The binder covered an extended surface of a DUF111 family protein from Eubacteriales, made up of exposed strand edges, the face of a helix and the neighbouring loops. The starting design, a 70-residue minibinder, paired its backbone with the target's strands and laid its side chains over a mix of hydrophobic and charged residues.

Target sequence: MNGEIFSYLYEKLFEIGALDVYTQSIYMKKNRPAVKLSVLCIEKDLNNICTEILKQTTTFGVRYKKLSRMVLERRNIKVKSKFGNIFIKVAYYDGRILKYTPEYEQCKEISKNFNIPIRVVYDEINHEISKYIKTLSKGD

Starting design: GYDDDDDAVYEVEMYLLLDGSPTIPPPEDGTFIPVNGKIFNYAADRANLSPADRALVEAMIAAYEADDDQ

Computed backbone of the complex, before any changes:
């Protein structure tokens, strides 16, 4: 097995648009040990990804299938906090806010600038977001 | 990003034997095999292939399975 080619393939696949790449150790027929490589991508990158796999590996074929998935509608909203203006990601289901979370990089920056553990920053910001969300009166 | 609801998300699979021998994914829906410079979808294209093209693909699959049988 050529581990260096496998490592190169990972990097190349992400360069050409792979959303994720992962492996599983498996046994194929005749109890032969193998690795299954899985790549997630969108349709526009599918041909390039399949072609690259066929070019760079000893495999003689690939399989692909379209995935069904359910994804919440999401929006970024600006909210005032005691740490300044922050952006939160709000997820909706059936037109109503289901969940929300502050952006990690902002929390990390606040933690650093105010010298507060990041978990505490999250707690404080989530509390302020909860209050803000309550004022929106979405008809719940 | 992959959060774009306008674009379908696909999973691509491939298989590598640890001994470096070539192989293919099990020939079923969504399996693609390069034959004579063309990429062939095993399940979907079988329904629409000429007899000659089908025989070529099945011979290739059989050759790989026979190699694996040793």
């Amino acid at each position: 097995m050529n581990g260096e080619i496998f490592s190169y393939l990972y990097e190349k696949l992400f360069e050409i648009g792979a959303l994720d790449v992962y492996t599983q150790s498996i046994y194929m027929k005749k109890n032969r040990p193998a690795v299954k490589l899985s790549v997630l991508c969108i349709e526009k990158d599918l041909n390039n990804i399949c072609t690259e796999i066929l070019k760079q590996t000893t495999t003689f074929g690939v399989r692909y299938k379209k995935l069904s998935r359910m994804v919440l509608e999401r929006r970024n909203i600006k909210v005032k906090s005691k740490f300044g203006n922050i952006f939160i990601k709000v997820a909706y289901y059936d037109g109503r806010i289901l969940k929300y979370t502050p952006e990690y990089e902002q929390c990390k920056e606040i933690s650093k600038n105010f010298n507060i553990p990041i978990r505490v920053v999250y707690d404080e910001i989530n509390h302020e977001i909860s209050k803000y969300i309550k004022t929106l009166s979405k008809g719940d | 990003g992959y959060d774009d609801d306008d674009d379908a998300v696909y999973e691509v699979e491939m298989y590598l034997l640890l001994d470096g021998s070539p192989t293919i994914p099990p020939p079923e829906d969504g399996t693609f095999i390069p034959v004579n410079g063309k990429i062939f979808n095993y399940a979907a294209d079988r329904a629409n292939l000429s007899p000659a093209d089908r025989a070529l693909v099945e011979a290739m699959i059989a050759a790989y399975e026979a190699d694996d049988d040793q």

All structures and binding outcomes were computed, and none was tested by experiment. Each variant was built on and compared with the baseline, the best design up to that point. Mutations always refer to the binder.

I39L altered a strand residue that only grazed target Leu54. In terms of predicted binding, it left the binder on par with the baseline, and it was not kept. The leucine brushed target Asn47, Cys50 and Leu54, so it probably traded one marginal contribution for another.

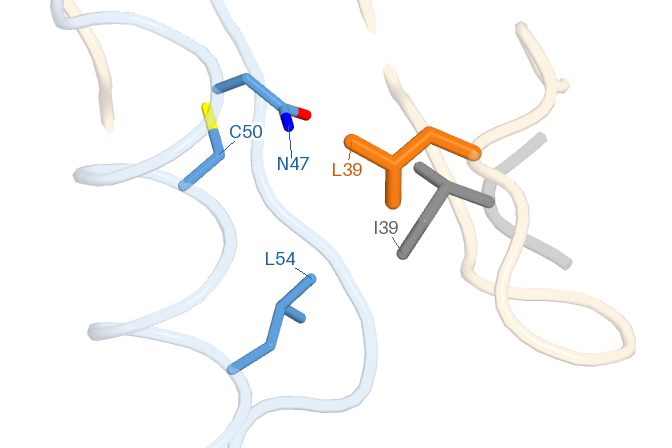
I39L beside target Asn47, Cys50 and Leu54, with the old side chain in gray, the new one in orange and target residues in blue. Here and below, any dashes link polar atoms that lie close in one sampled model; some don't hold up in repeat predictions, and the text doesn't count them.

P34K replaced a proline in the second strand that rested on target Leu54 and Phe60. Predicted affinity improved, and the variant became the baseline. The lysine still packed on target Leu54, hydrogen-bonded to its backbone and paired its own backbone with target Phe60. Proline has no amide hydrogen to donate, so its removal probably let the strand pair more fully.

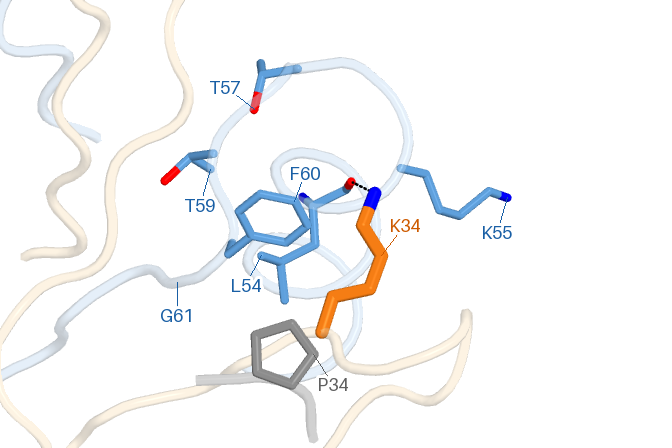
P34K with target Leu54, Phe60 and neighbouring residues.

V9E and L17Y changed opposite ends of the first strand. Binder Val9 had packed on target Leu19 and Arg69 and paired with Leu67, while binder Leu17 lay against target Met28 and Arg32. Once both were made, the predicted interaction was strengthened, and they were carried forward. The tyrosine kept the leucine's partners. The glutamate packed on target Ile42 and added hydrogen bonds to the backbone of Cys41 and Glu43. These may have outweighed the like charge of Glu43, although neither mutation was tested alone.

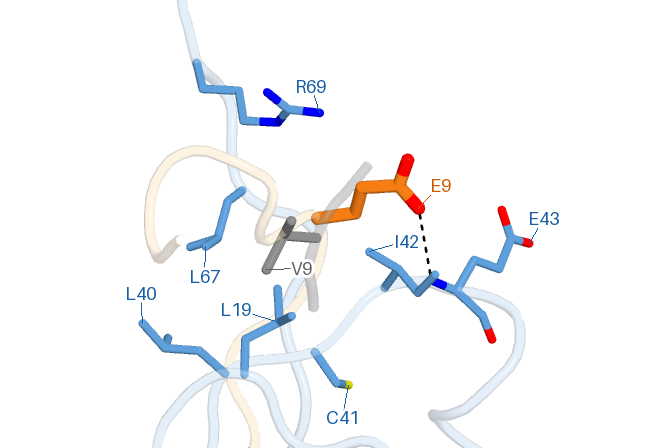
V9E among target Leu19, Cys41, Ile42, Glu43, Leu67 and Arg69.

P22K and P25L removed two loop prolines, the first touching target Thr58 and Phe60 and the second Phe60 and Gly61. For binding the target, the variant was predicted to match the baseline, which stayed in place. The lysine kept the same partners, and the leucine shifted onto target Gly61, Val62 and Arg63. Neither formed a hydrogen bond, and rearranged packing apparently brought no net benefit.

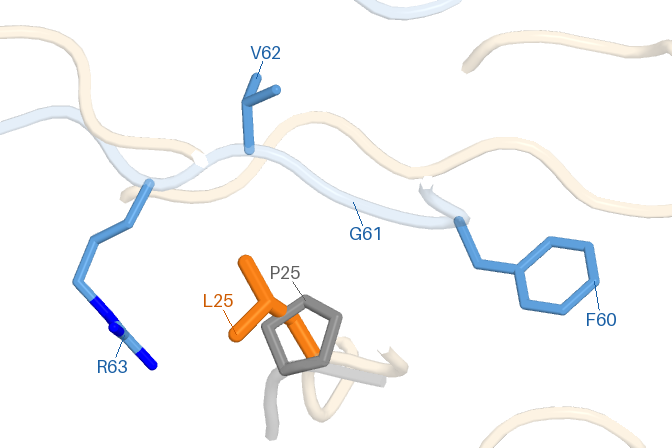
P25L near target Phe60, Gly61, Val62 and Arg63.

M14A was combined with P25T. Binder Met14, in the first strand, had packed against target Leu37, Ile53, Thr57, Thr59 and Val62, and binder Pro25 against target Phe60 and Gly61. Computed affinity rose above the baseline, and both mutations were adopted. The alanine retained only its backbone bond to target Leu37, while the threonine hydrogen-bonded to the backbone of target Gly61 and packed on Arg63. The new bond may have helped, or the methionine may have been crowded, but the two effects could not be separated.

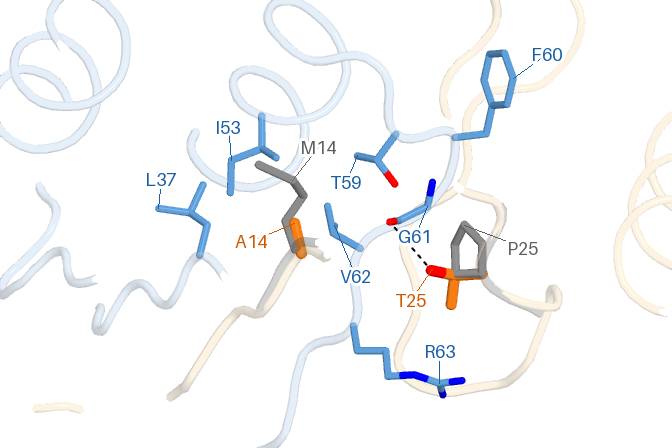
M14A and P25T with target Leu37, Ile53, Thr59, Phe60, Gly61, Val62 and Arg63.

E11Q and E13L neutralized two first-strand glutamates, which formed salt bridges with target Lys65 and Lys36, respectively. With these mutations made, the modelled interaction was preserved at the baseline level, and they were set aside. Both salt bridges disappeared, but the backbone pairing survived, the glutamine kept a hydrogen bond to target Tyr22, and the leucine packed on target Ser38. This suggested that the strand depended little on these charges.

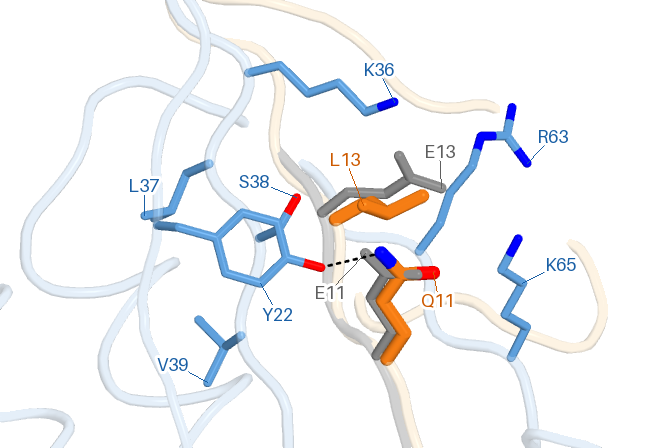
E11Q and E13L with target Tyr22, Lys36, Ser38, Arg63 and Lys65.

A43V enlarged a residue in the first helix that made only glancing contact with target Tyr64. In predicted binding, it made the binder far inferior to the baseline and was rejected. The valine had no stable target contact, and packing on target Phe60, Val62 and Arg63 was rearranged elsewhere. A β-branched side chain suits helices poorly and may have disturbed the binder's fold, since the direct contacts did not explain so large a drop.

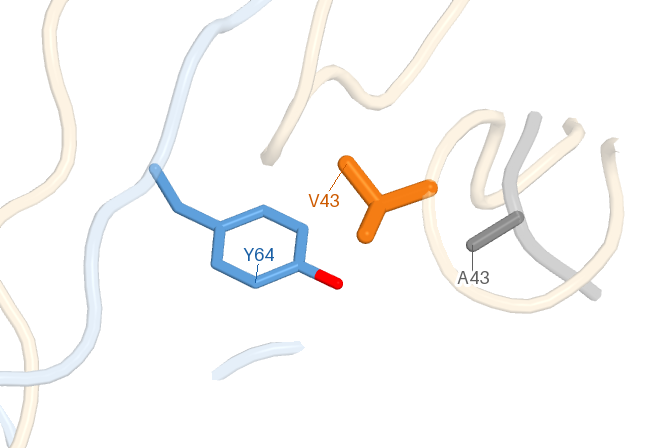
A43V near target Tyr64.

I33L changed a second-strand residue that lightly touched target Leu54, Phe60 and Gly61. Predicted affinity showed no real departure from the baseline, and isoleucine was retained. The leucine made the same faint contacts, consistent with a position that accepted either aliphatic shape.

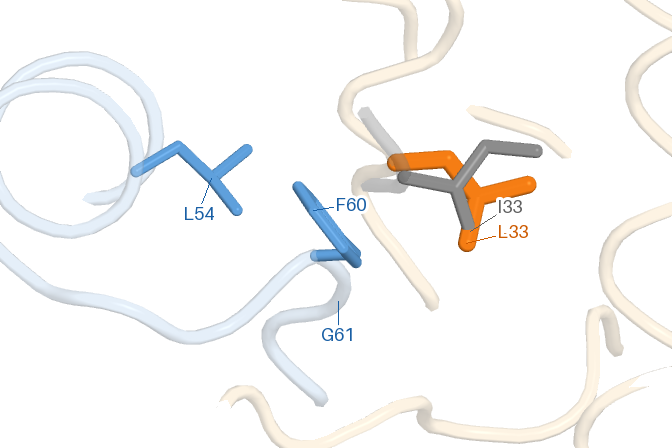
I33L beside target Leu54, Phe60 and Gly61.

D6E lengthened an acidic residue in the N-terminal loop whose backbone hydrogen-bonded to target Arg69. After this mutation, the computed interaction was essentially unchanged, and the baseline stood. The glutamate kept that bond and reached target Arg74 to form a salt bridge. Such a pair on a flexible loop may gain little over contact with water.

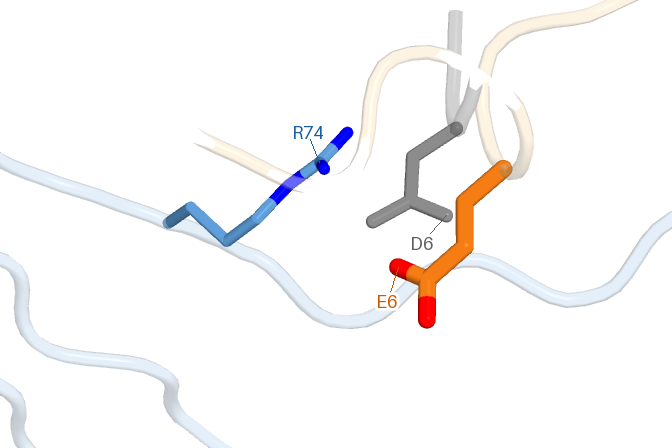
D6E near target Arg74.

D19S was paired with K34Y. Binder Asp19, in a loop, had formed a salt bridge with target Arg32, and binder Lys34 had packed and hydrogen-bonded at target Leu54 and Phe60. As a predicted binder, the variant was inferior to the baseline and was dropped. The serine made no lasting contact, and the tyrosine held target Phe60 but lost Leu54 entirely. Either loss could have been responsible.

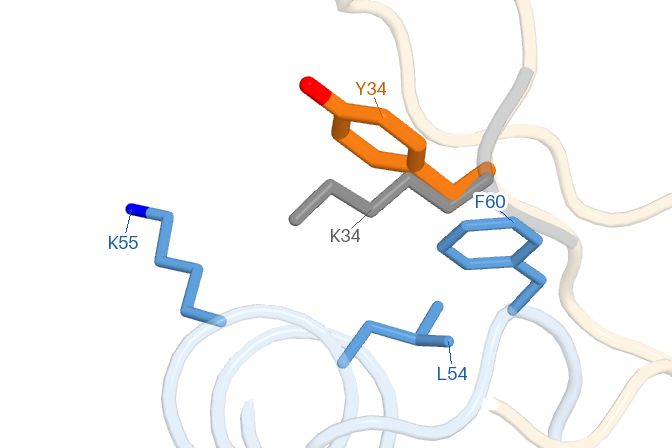
K34Y with target Leu54, Lys55 and Phe60.

F32W and I33T altered adjacent second-strand residues. Binder Phe32 had packed among target Leu46, Asn47, Cys50 and Tyr64 while pairing with Val62, and binder Ile33 had skimmed target Leu54, Phe60 and Gly61. Predicted affinity declined sharply, and neither mutation was kept. The tryptophan packed on target Val62 in place of Leu46, the threonine bonded to the backbone of target Phe60, and binder Lys34 lost its hold on target Leu54. The larger ring or the loss of a hydrophobic neighbour may have displaced the strand.

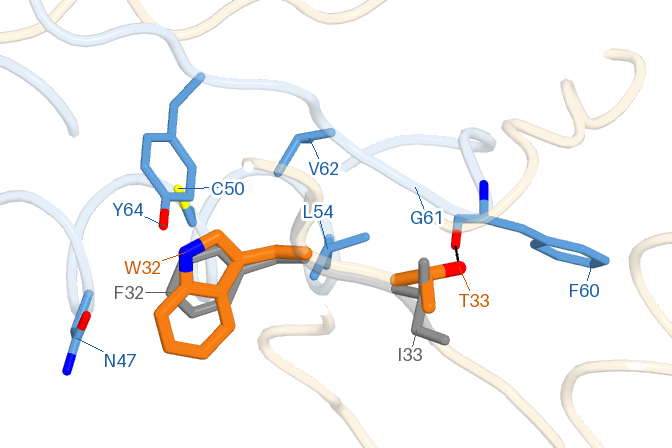
F32W and I33T with target Asn47, Cys50, Leu54, Phe60, Val62 and Tyr64.

D6E was revisited together with I24Y. Binder Asp6 had bonded through its backbone to target Arg69, and binder Ile24, in a loop, had hardly reached target Phe60. Once both were introduced, the modelled interaction was strengthened, and this variant became the baseline. The tyrosine packed on target Phe60, and the glutamate now formed a salt bridge with target Lys99. Because D6E alone had been neutral on the same baseline, the aromatic contact was the likelier source of the gain.

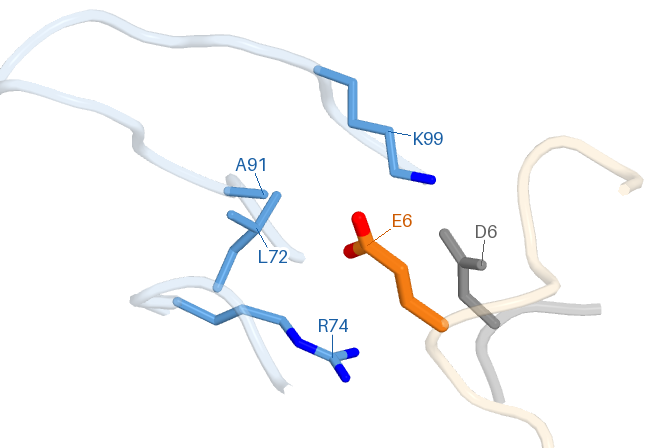
D6E with target Leu72, Arg74, Ala91 and Lys99.

Y24D put a small acidic side chain in place of the ring that lay on target Phe60. In terms of computed binding, it left the binder below the baseline, so tyrosine stayed. The aspartate still touched target Phe60, but a carboxylate presumably made a poorer partner for that nonpolar ring. The salt bridge from binder Glu6 to target Lys99 was also lost.

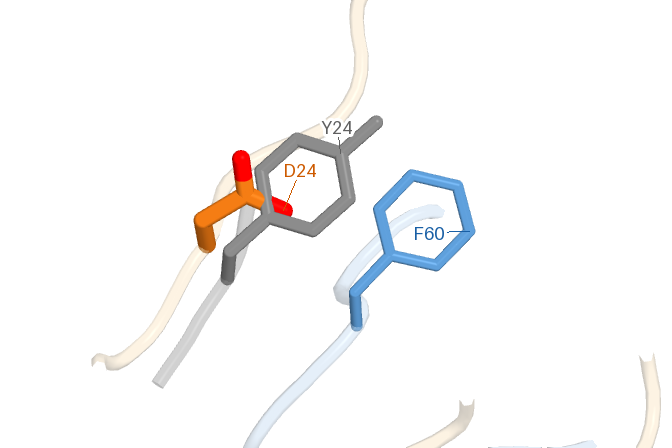
Y24D against target Phe60.

E6D and T23S shortened two loop residues. Binder Glu6 had engaged target Arg69 and Lys99, and binder Thr23 had hydrogen-bonded to target Thr59 and Phe60. Predicted affinity fell from the baseline, and the variant was discarded. The aspartate lost the salt bridge, while the serine kept its bonds and added backbone bonds to target Thr58 and Thr59. Binder Val12 and Phe32 both stopped packing on target Val62, which may have offset those additions, but neither mutation could be singled out.

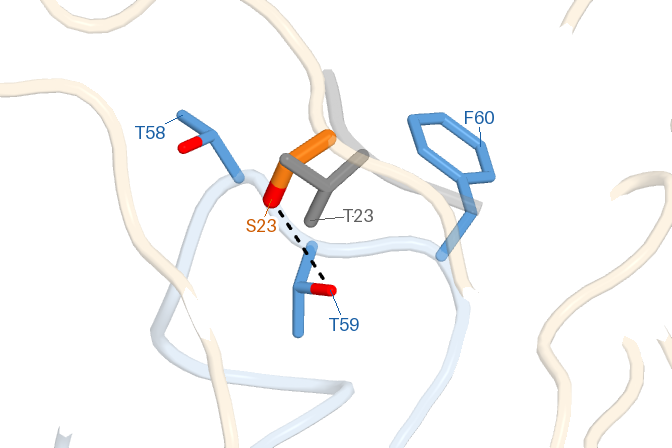
T23S with target Thr58, Thr59 and Phe60.

G1E accompanied Y17W. Binder Gly1 had no regular contact with the target, whereas binder Tyr17 packed on target Met28 and Arg32. With both in place, the predicted interaction was undermined, and the baseline was retained. The tryptophan spread onto target Lys29 and Ala34, and binder Asp67 lost its hydrogen bond to that lysine. The glutamate lay at the fringe of target Tyr104 and Glu105. Crowding by the ring and charge repulsion were both possible causes.

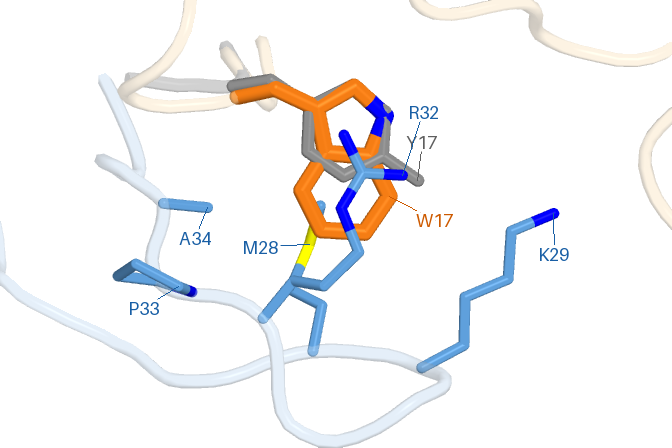
Y17W with target Met28, Lys29, Arg32, Pro33 and Ala34.

I39W enlarged the third-strand isoleucine, which by then packed on target Thr51 and Leu54. For binding the target, it was predicted to be far inferior to the baseline and was not adopted. The tryptophan retained only target Leu54, and the backbone bond between binder Gly30 and target Tyr64 was lost. Since leucine had been tolerated earlier, the indole was probably too bulky to fit against the target helix.

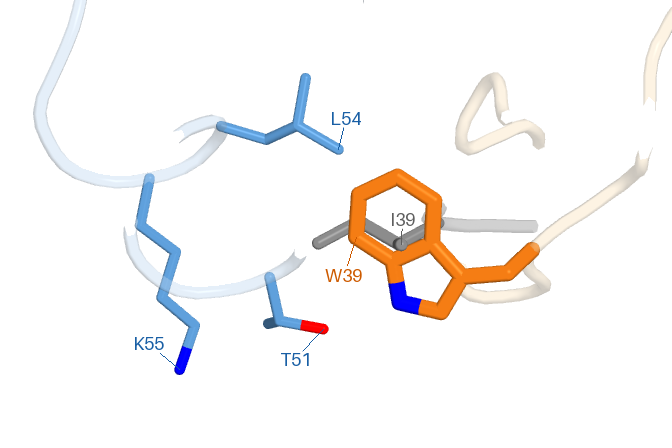
I39W beside target Thr51, Leu54 and Lys55.

The best design overall was the variant that combined D6E with I24Y, and it also carried V9E, M14A, L17Y, P25T and P34K. It had a confidently modelled interface and was predicted to bind far better than the starting design.

Final design: GYDDDEDAEYEVEAYLYLDGSPTYTPPEDGTFIKVNGKIFNYAADRANLSPADRALVEAMIAAYEADDDQ

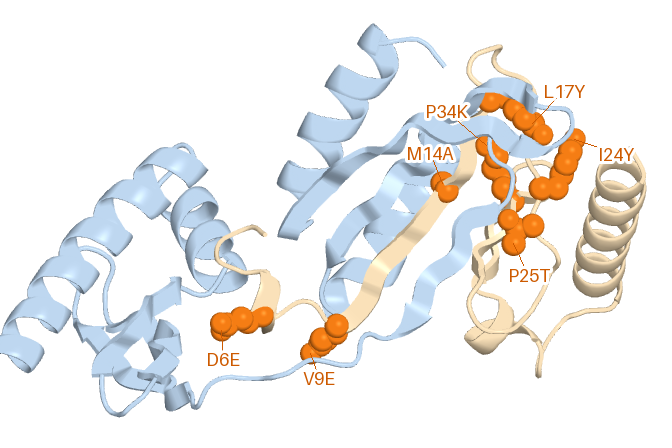
The final complex, with the target in pale blue, the binder in pale orange and the side chains that differ from the start as orange spheres.

Overall, the predictions favored a binder that paired its backbone with the target's strands, through binder residues 9 to 18 and again through Gly30, Phe32 and Lys34. Lysine was preferred to proline at binder position 34, where it bonded to target Leu54 and Phe60. The favored design placed tyrosine at position 24 against target Phe60, phenylalanine at 32 against target Cys50 and Tyr64, and a medium-sized aliphatic residue at 39 against target Leu54. Glu9, Ala14, Tyr17 and Thr25 in the binder were supported only as members of pairs, and the charges at positions 11 and 13 appeared dispensable. The predictions argued against valine at binder position 43, tryptophan at 39 and aspartate at 24. Less certainly, because each came with another mutation, they also disfavored tryptophan at 17 or 32 and the removal of binder Asp19, Thr23 or Lys34.